Engineer: A methionine on one of the target's loops stands out, with several hydrophobic side chains of our starting binder gathered around it. The target is a DUF6497 family protein from Roseovarius, possibly a single domain of it, and the design is an 84-residue minibinder.

Target sequence: MSFLALPSVAEPVTLPSGGQVDLHEILTESGDDAKVTRLRYVTIGYAPDAAGQDSTLRDATFLCQNRALPILSQPTDGQTIIISLADRAAPFGVMDASVAQIFEVFTVRNDTCIWEAF

Starting binder: QKYPNLGFKKAIIKVLRRKNGKVDVFIKLRSEKHLRDFGMVYDKISDEELKKIIKEALKFIKSMGYTKPVTLIEDGKEYLLSVN

Computed backbone of the complex, before any changes:
């Protein structure tokens, strides 16, 4: 039996806000000097607007700590994790004002996601 | 005609410079009811190119109905920018 890296058909994640999200895309950059990993989530049946700013920050922090860190094979201090929540899948890097979306940036330290306030 | 005015109360441009020469630019437009963040990545851009990108971000923010000063965050420092 060979080992297969299956596409992630993960169950939706239930957030502290009560909302559910699917992981749509993971973007990891090649190149070794400063790792950035982007976990891009899509909300199911609601928009981040309905959850509000404080609630979505709490949700993004939960996703960084409980989903992003476990996915990284060797998390190291100083890595950057960027969590996004959007009401629908949109191409990365495209400015579409109709998409309700947030980005939150975290720095990994001691296996902990430290929120970059700005 | 641009975008409907959604009553944004806060606008931030965040610049994240990385050791490999890439630069992330985030635009955060937020109110209690509406969240519109955008993220772009640029590779090996000059300071002049970044200045132009920030000017374009300000124009975009203005087109979204936001006319108050915009907070620019770069290297942990805050600056206030006019959309005009």
């Amino acid at each position: 039996m060979s080992f297969l890296a299956l596409p992630s058909v993960a169950e939706p994640v239930t957030l502290p806000s009560g909302g559910q999200v699917d992981l749509h895309e993971i973007l990891t950059e090649s190149g070794d000097d400063a790792k950035v990993t982007r976990l891009r989530y899509v909300t199911i049946g609601y928009a981040p607007d309905a959850a509000g700013q404080d609630s979505t920050l709490r949700d993004a922090t939960f996703l960084c700590q409980n989903r992003a860190l476990p996915i990284l094979s060797q998390p190291t201090d100083g890595q950057t994790i960027i969590i996004s929540l959007a009401d629908r899948a949109a191409p990365f890097g495209v400015m579409d004002a109709s998409v309700a979306q947030i980005f939150e940036v975290f720095t990994v330290r001691n296996d902990t996601c430290i929120w970059e306030a700005f | 005609q641009k975008y409907p005015n959604l009553g944004f109360k806060k606008a931030i441009i965040k610049v994240l410079r990385r050791k490999n020469g890439k630069v992330d630019v985030f635009i955060k437009l937020r109110s209690e009811k509406h969240l519109r963040d955008f993220g772009m990545v640029y590779d090996k851009i000059s300071d002049e190119e970044l200045k132009k990108i920030i000017k374009e971000a300000l124009k975009f923010i203005k087109s979204m109905g936001y006319t108050k000063p915009v907070t620019l965050i770069e290297d942990g420092k805050e600056y206030l920018l006019s959309v005009n």

Analyst: That is the target's Met95, beside a strand running from Gln101 to Val105. The binder's third strand lies along this stretch, while its first two reach the target's Glu29, Arg38 and Phe118. Every structure and outcome here is computed, not measured in an assay.

Engineer: With the starting design as the current lead, what does E32Q/E78L do?

Analyst: It scores about the same. The binder's Glu32, in a loop, only grazes the target's Gly52, and Glu78 sits on a strand with no lasting target contact. Neither replacement engages the target, and neither is kept.

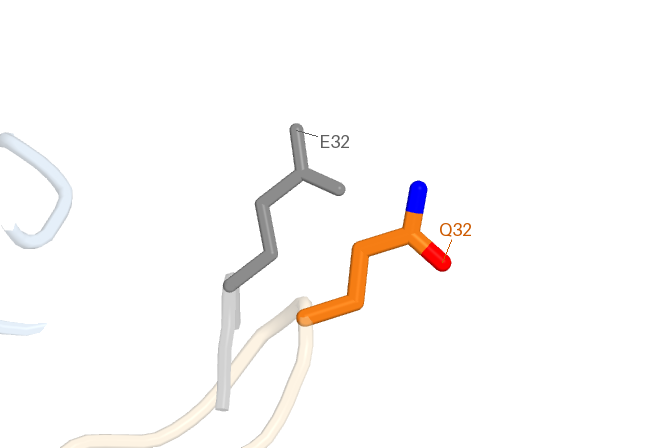
E32Q, with the old side chain gray and the new one orange; target residues, blue in these close-ups, are too distant to appear. Dashes in these pictures mark polar contacts in a single prediction; the discussion ignores those that don't recur across predictions.

Engineer: And E32Y alone?

Analyst: It underperforms in silico. Like glutamine, tyrosine finds no steady partner on the target, so the contacts don't explain the drop.

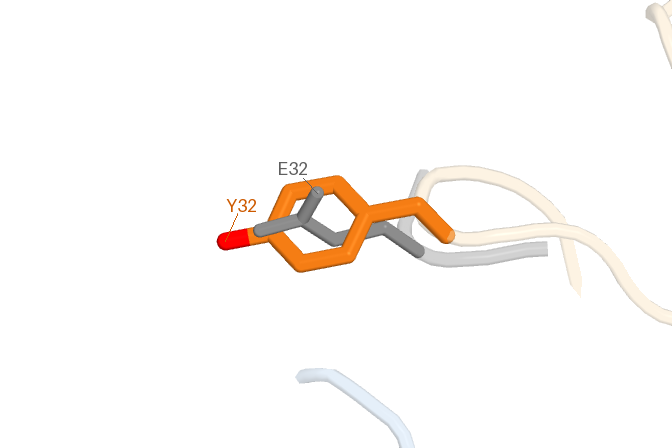
E32Y, with no target residue near enough to draw.

Engineer: What about D37L/F60I, in the third strand and the helix?

Analyst: The modelled interface deteriorates sharply, and the binder cannot be placed reliably. In the current lead, Asp37 hydrogen-bonds to the target's Gln101 and the backbone of Phe103, while Phe60 rests on the target's Met95 and Ala97. Leucine has no polar side chain and isoleucine has less surface than phenylalanine, so either could be responsible.

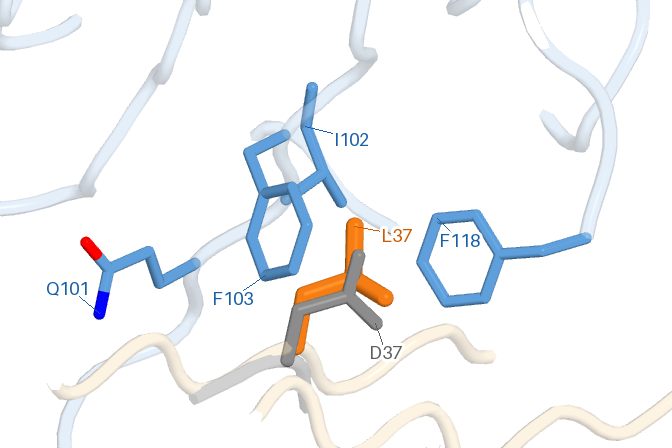
D37L beside the target's Gln101, Ile102, Phe103 and Phe118.

Engineer: How does G39S fare, further along that strand?

Analyst: The calculation is essentially indifferent. Gly39 brushes the target's Phe92, Gly93 and Phe103. Serine settles against Phe103, but the small addition brings no net benefit.

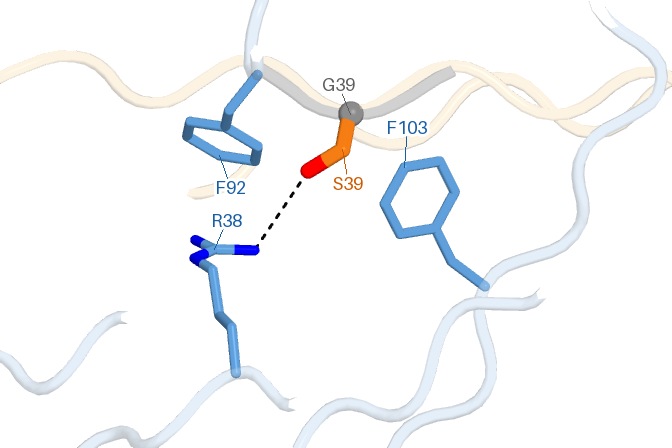
G39S with the target's Arg38, Phe92 and Phe103.

Engineer: What happens with R36S, also on the third strand?

Analyst: It is predicted to weaken binding greatly. The binder's Arg36 forms a salt bridge with the target's Asp49, hydrogen-bonds to the Ala97 backbone and lies against Val99 and Ala100. Serine touches Ala97 and bonds to the Val99 backbone, but probably lacks the reach and charge to link both target loops.

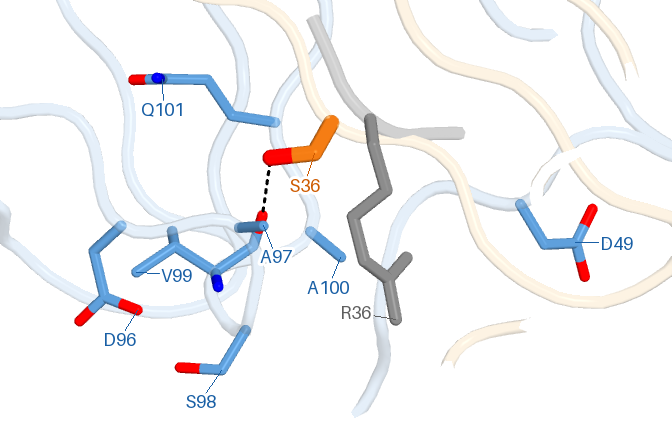
R36S among the target's Asp49 and residues Asp96 to Gln101.

Engineer: And its neighbor, with L35P?

Analyst: That scores level with the current lead. Leu35 contacts the target's Pro48, Gln53 and Ile102, and its backbone bonds to Asp49 and Gln101. Proline, lacking an amide hydrogen, loses those bonds but nestles against Pro48, Asp49, Ala50 and Ile102, which may compensate. The binder's Arg36 also loses its salt bridge, so that charge pair alone may not explain the previous round.

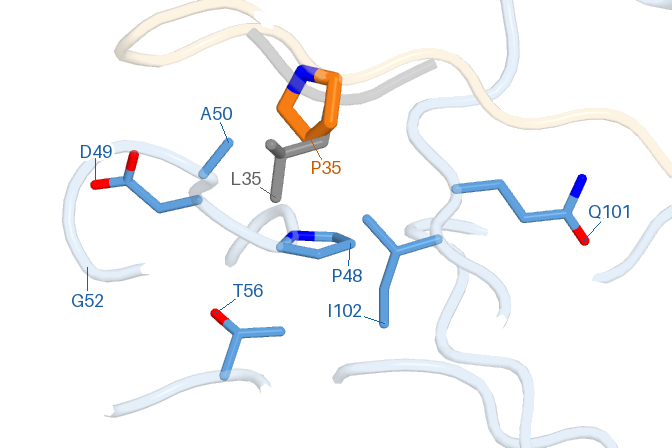
L35P near the target's Pro48, Asp49, Ala50 and Ile102.

Engineer: What does R30S do on the second strand?

Analyst: It scores below the current lead. Arg30 lies against the target's Gln53 and Ile102 and pairs with Glu104, whereas serine only skims Gln53. The salt bridge also disappears in rounds with unchanged outcomes, so lost packing may be the larger cost.

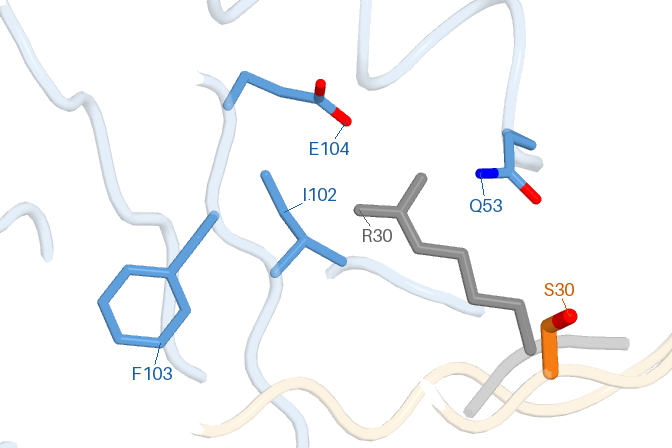
R30S facing the target's Gln53, Ile102 and Glu104.

Engineer: And D24G, on the same strand?

Analyst: The calculation strongly disfavors it. The binder's Asp24 pairs with the target's Arg38, while glycine contacts nothing consistently. The binder's Arg18 also loses its hold on the target's Glu29 and Val36. Removing an acid between positive charges, and making the strand more flexible, may unsettle this whole edge.

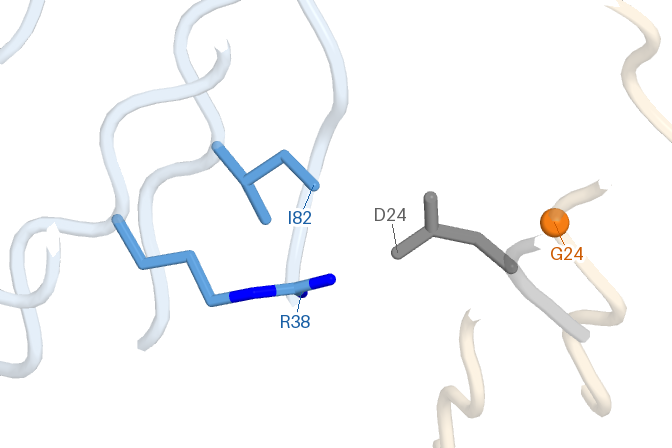
D24G with the target's Arg38 and Ile82.

Engineer: How does R36A compare?

Analyst: It falls far below the current lead. Alanine touches only the target's Ala97, giving up arginine's salt bridge, hydrogen bond and packing on Val99 and Ala100. Together with serine, it suggests that a short side chain cannot replace this combination.

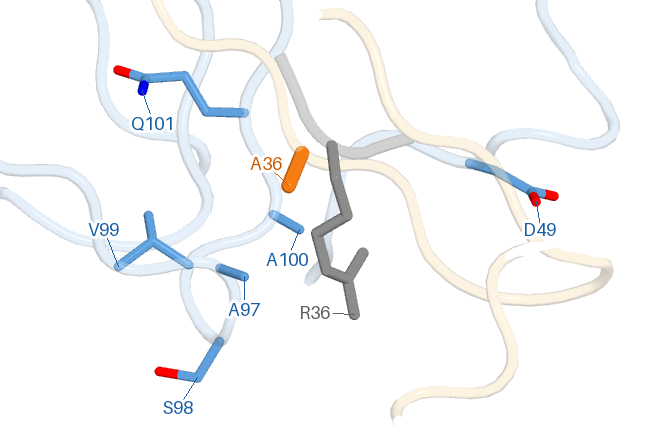
R36A near the target's Asp49, Ala97, Val99 and Ala100.

Engineer: What about K10W/F38H, on the first and third strands?

Analyst: The pair underperforms severely in silico, leaving no trustworthy binding pose. The binder's Lys10 has no stable target contact, while its Phe38 lies on the target's Met95 and Asp96. A more polar histidine may suit that surface poorly, but the bulky tryptophan could also be the cause.

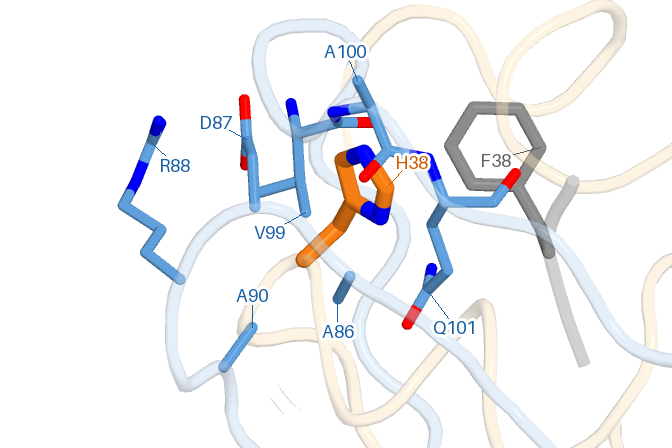
F38H laid onto the earlier design's pose, with the target's Asp87, Arg88, Val99 and Gln101 among the residues drawn.

Engineer: And L16F, on the first strand?

Analyst: The modelled interface deteriorates. Leu16 has no steady target partner, and phenylalanine reaches the target's Thr80 and Val105. However, the binder's Phe38 loses the target's Asp96, among other losses, so the added bulk may shift the fit.

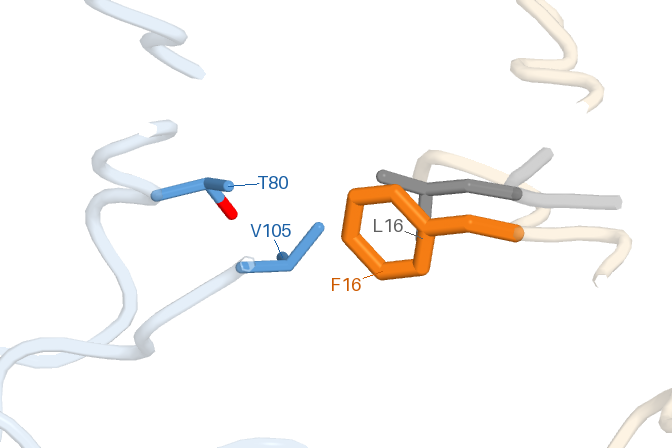
L16F with the target's Thr80 and Val105.

Engineer: How about L35W?

Analyst: It is predicted to weaken binding. Tryptophan spreads across the target's Asp49, Gly52, Gln53, Thr56 and Ile102, but loses leucine's contacts with Pro48 and Gln101. The binder's Lys28 and Arg30 both let go of the target's Glu104. Since proline is tolerated, the ring may simply be too large.

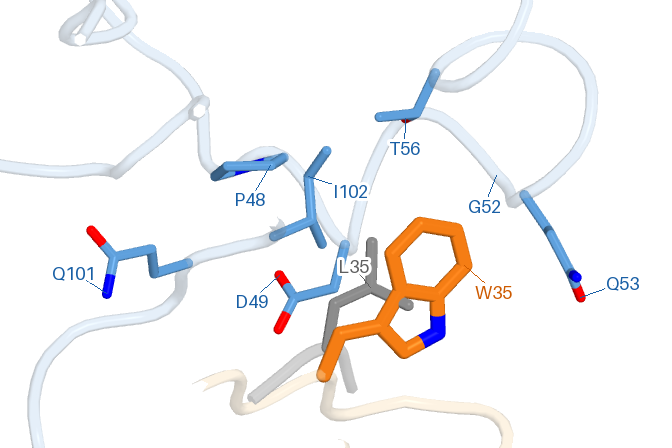
L35W among the target's Asp49, Gly52, Gln53, Thr56 and Ile102.

Engineer: What comes of K19E/F38Y?

Analyst: It outperforms the starting design in silico and becomes the current lead, with both mutations carried forward. The binder's Lys19, in a loop, grazes the target's Asp33, while glutamate has no steady contact. Tyr38 keeps the ring against the target's Met95 but loses Asp96. These contacts don't explain the gain, and neither mutation can be credited alone.

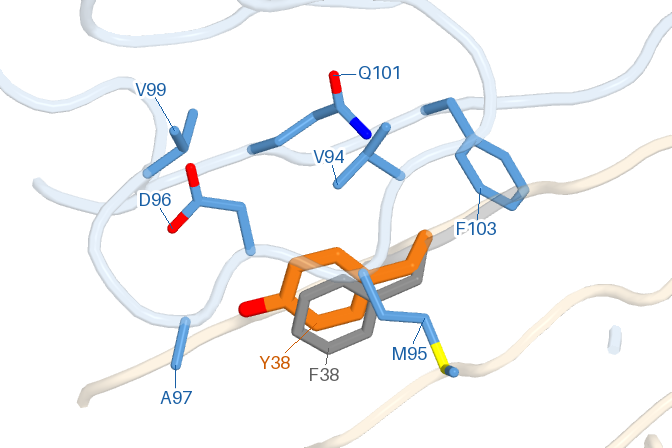
F38Y beside the target's Met95, Asp96, Val99 and Gln101.

Engineer: On that background, what does G39E do?

Analyst: The modelled interface improves, making this the current lead. Where glycine offers almost nothing, glutamate lies against the target's Phe92 and Phe103 and forms a salt bridge with its Arg38. Serine's neutral result suggests that reaching the arginine matters. The binder's Tyr38 also trades its contact with the target's Met95 for a hydrogen bond to the Val99 backbone.

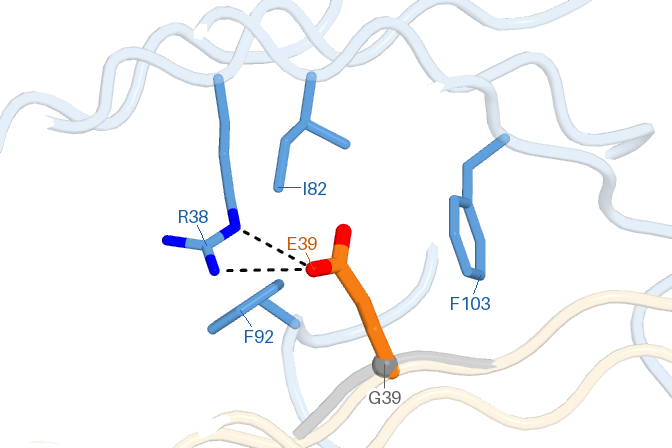
G39E with the target's Arg38, Ile82, Phe92 and Phe103.

Engineer: And F26Y/V41S, on the second and third strands?

Analyst: There is no clear change, so neither is kept. Tyr26 retains phenylalanine's contacts with the target's Phe103 and Phe118 but loses Ile82. Ser41 touches the target's Phe92, as valine does. The binder's Asp24 loses its salt bridge, perhaps tolerably because its Glu39 offers the target's Arg38 another partner.

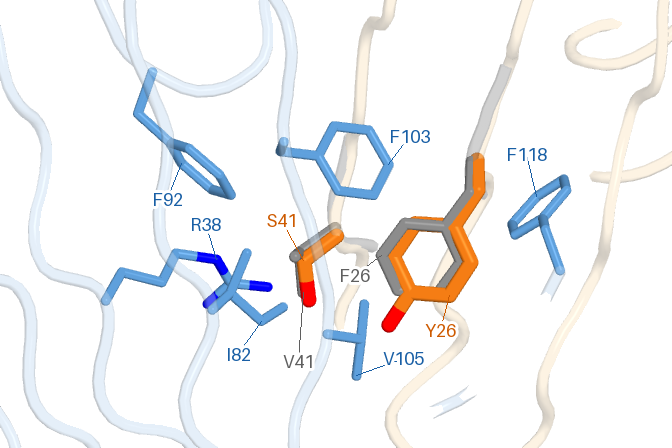
F26Y/V41S near the target's Ile82, Phe92, Phe103 and Phe118.

Engineer: What does M40Y do in the third strand?

Analyst: It scores far below the current lead. Both side chains contact the target's Gly93 and Met95, but the binder's Ile27 loses its contact with Met95. A rigid ring may crowd a spot that flexible methionine fits, though that one loss hardly explains so large a drop.

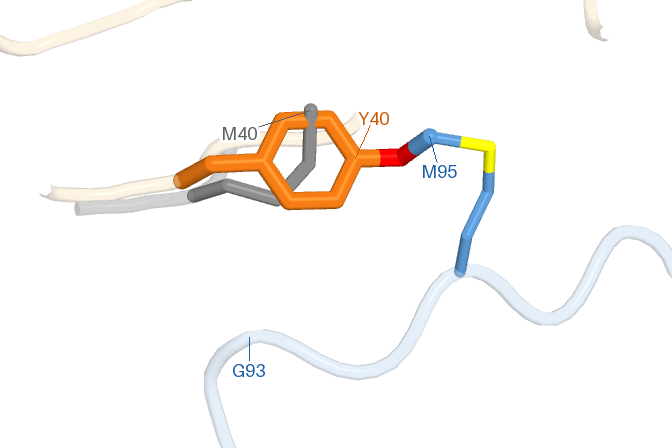
M40Y against the target's Gly93 and Met95.

Engineer: How does K14M/E39I fare?

Analyst: The calculation disfavors it. On the first strand, Met14 touches the target's Phe118 just as lysine does. Ile39 keeps the target's Phe92 and Phe103 but cannot pair with its Arg38, and the binder's Lys28 loses the target's Phe103 and Glu104. The missing acid is a plausible cause, though it isn't isolated.

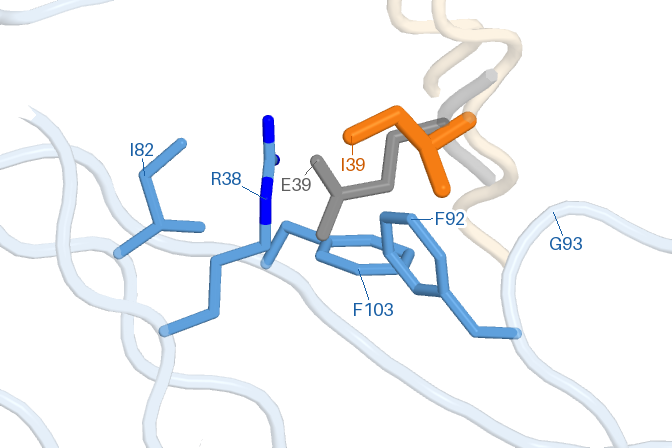
E39I with the target's Arg38, Phe92 and Phe103.

Engineer: And K14I/R30H?

Analyst: That pair underperforms in silico. Ile14 still meets the target's Phe118, and His30, like Arg30 in the current lead, only skims the target's Gln53. Elsewhere, the binder's Ile12 and Lys28 come away from Phe118, and Lys28 loses the target's Glu104. Either mutation could drive that rearrangement.

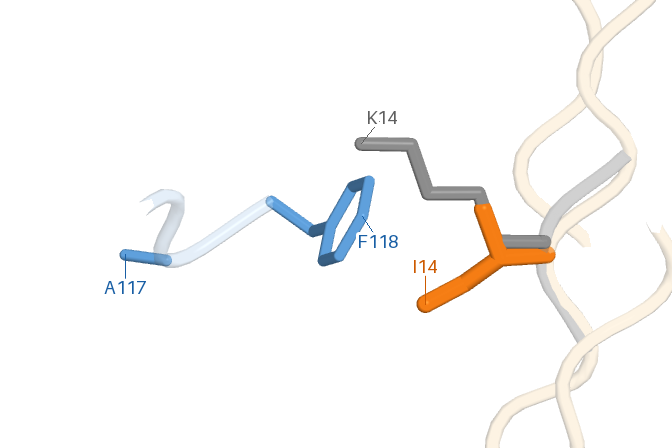
K14I beside the target's Ala117 and Phe118.

Engineer: What about E39D/M40L?

Analyst: It scores on a par with the current lead, which stays. Aspartate preserves glutamate's salt bridge to the target's Arg38 and its contacts with Phe92 and Phe103. Leucine takes methionine's place on the target's Gly93 and Met95, suggesting that an aliphatic chain of similar size suffices. The binder's Ile27 loses Met95 here too, so that loss alone is unlikely to explain M40Y.

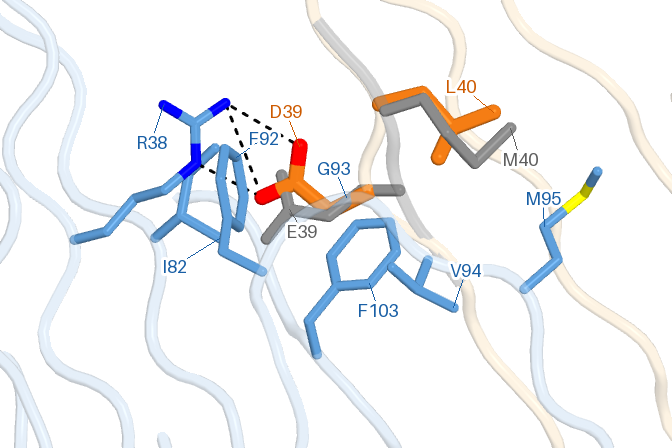
E39D/M40L near the target's Arg38, Phe92, Gly93, Met95 and Phe103.

Engineer: Which design is best overall?

Analyst: The one carrying K19E/F38Y/G39E. It scores above the starting design, and its interface is predicted with confidence.

Final binder: QKYPNLGFKKAIIKVLRRENGKVDVFIKLRSEKHLRDYEMVYDKISDEELKKIIKEALKFIKSMGYTKPVTLIEDGKEYLLSVN

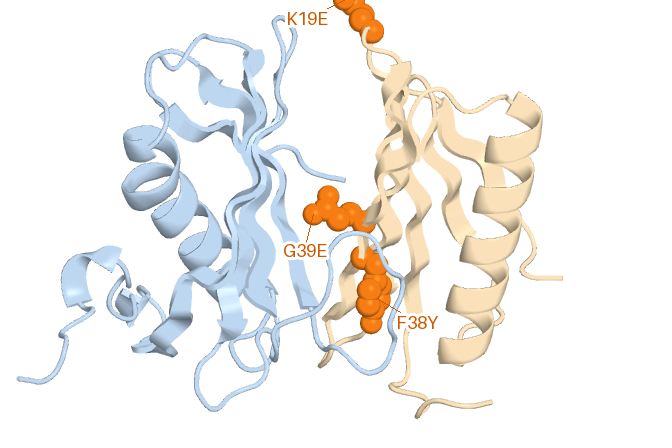
The whole final complex, with the target pale blue, the binder pale orange and the side chains that differ from the start as orange spheres.

Engineer: So what does this target want from a binder?

Analyst: The predictions favor a strand running along the target's Gln101 to Phe103. In the binder, position 35 suits a compact nonpolar residue, and 36 the long, positive arginine facing the target's Asp49. Acids at binder positions 24 and 39 complement the target's Arg38, with glutamate or aspartate apparently serving at 39.

Around the target's Met95 loop, the predictions favor methionine or leucine at binder position 40. They also support keeping the binder's Asp37, Tyr38 and Phe60, although those positions only change alongside others. An aromatic ring at binder position 26 covers the target's Phe103 and Phe118.

The calculation disfavors shortening the binder's Asp24, Arg30 or Arg36, and introducing large rings at 16, 32, 35 or 40. Extra contacts from a bulky side chain are no guarantee of a better predicted interface.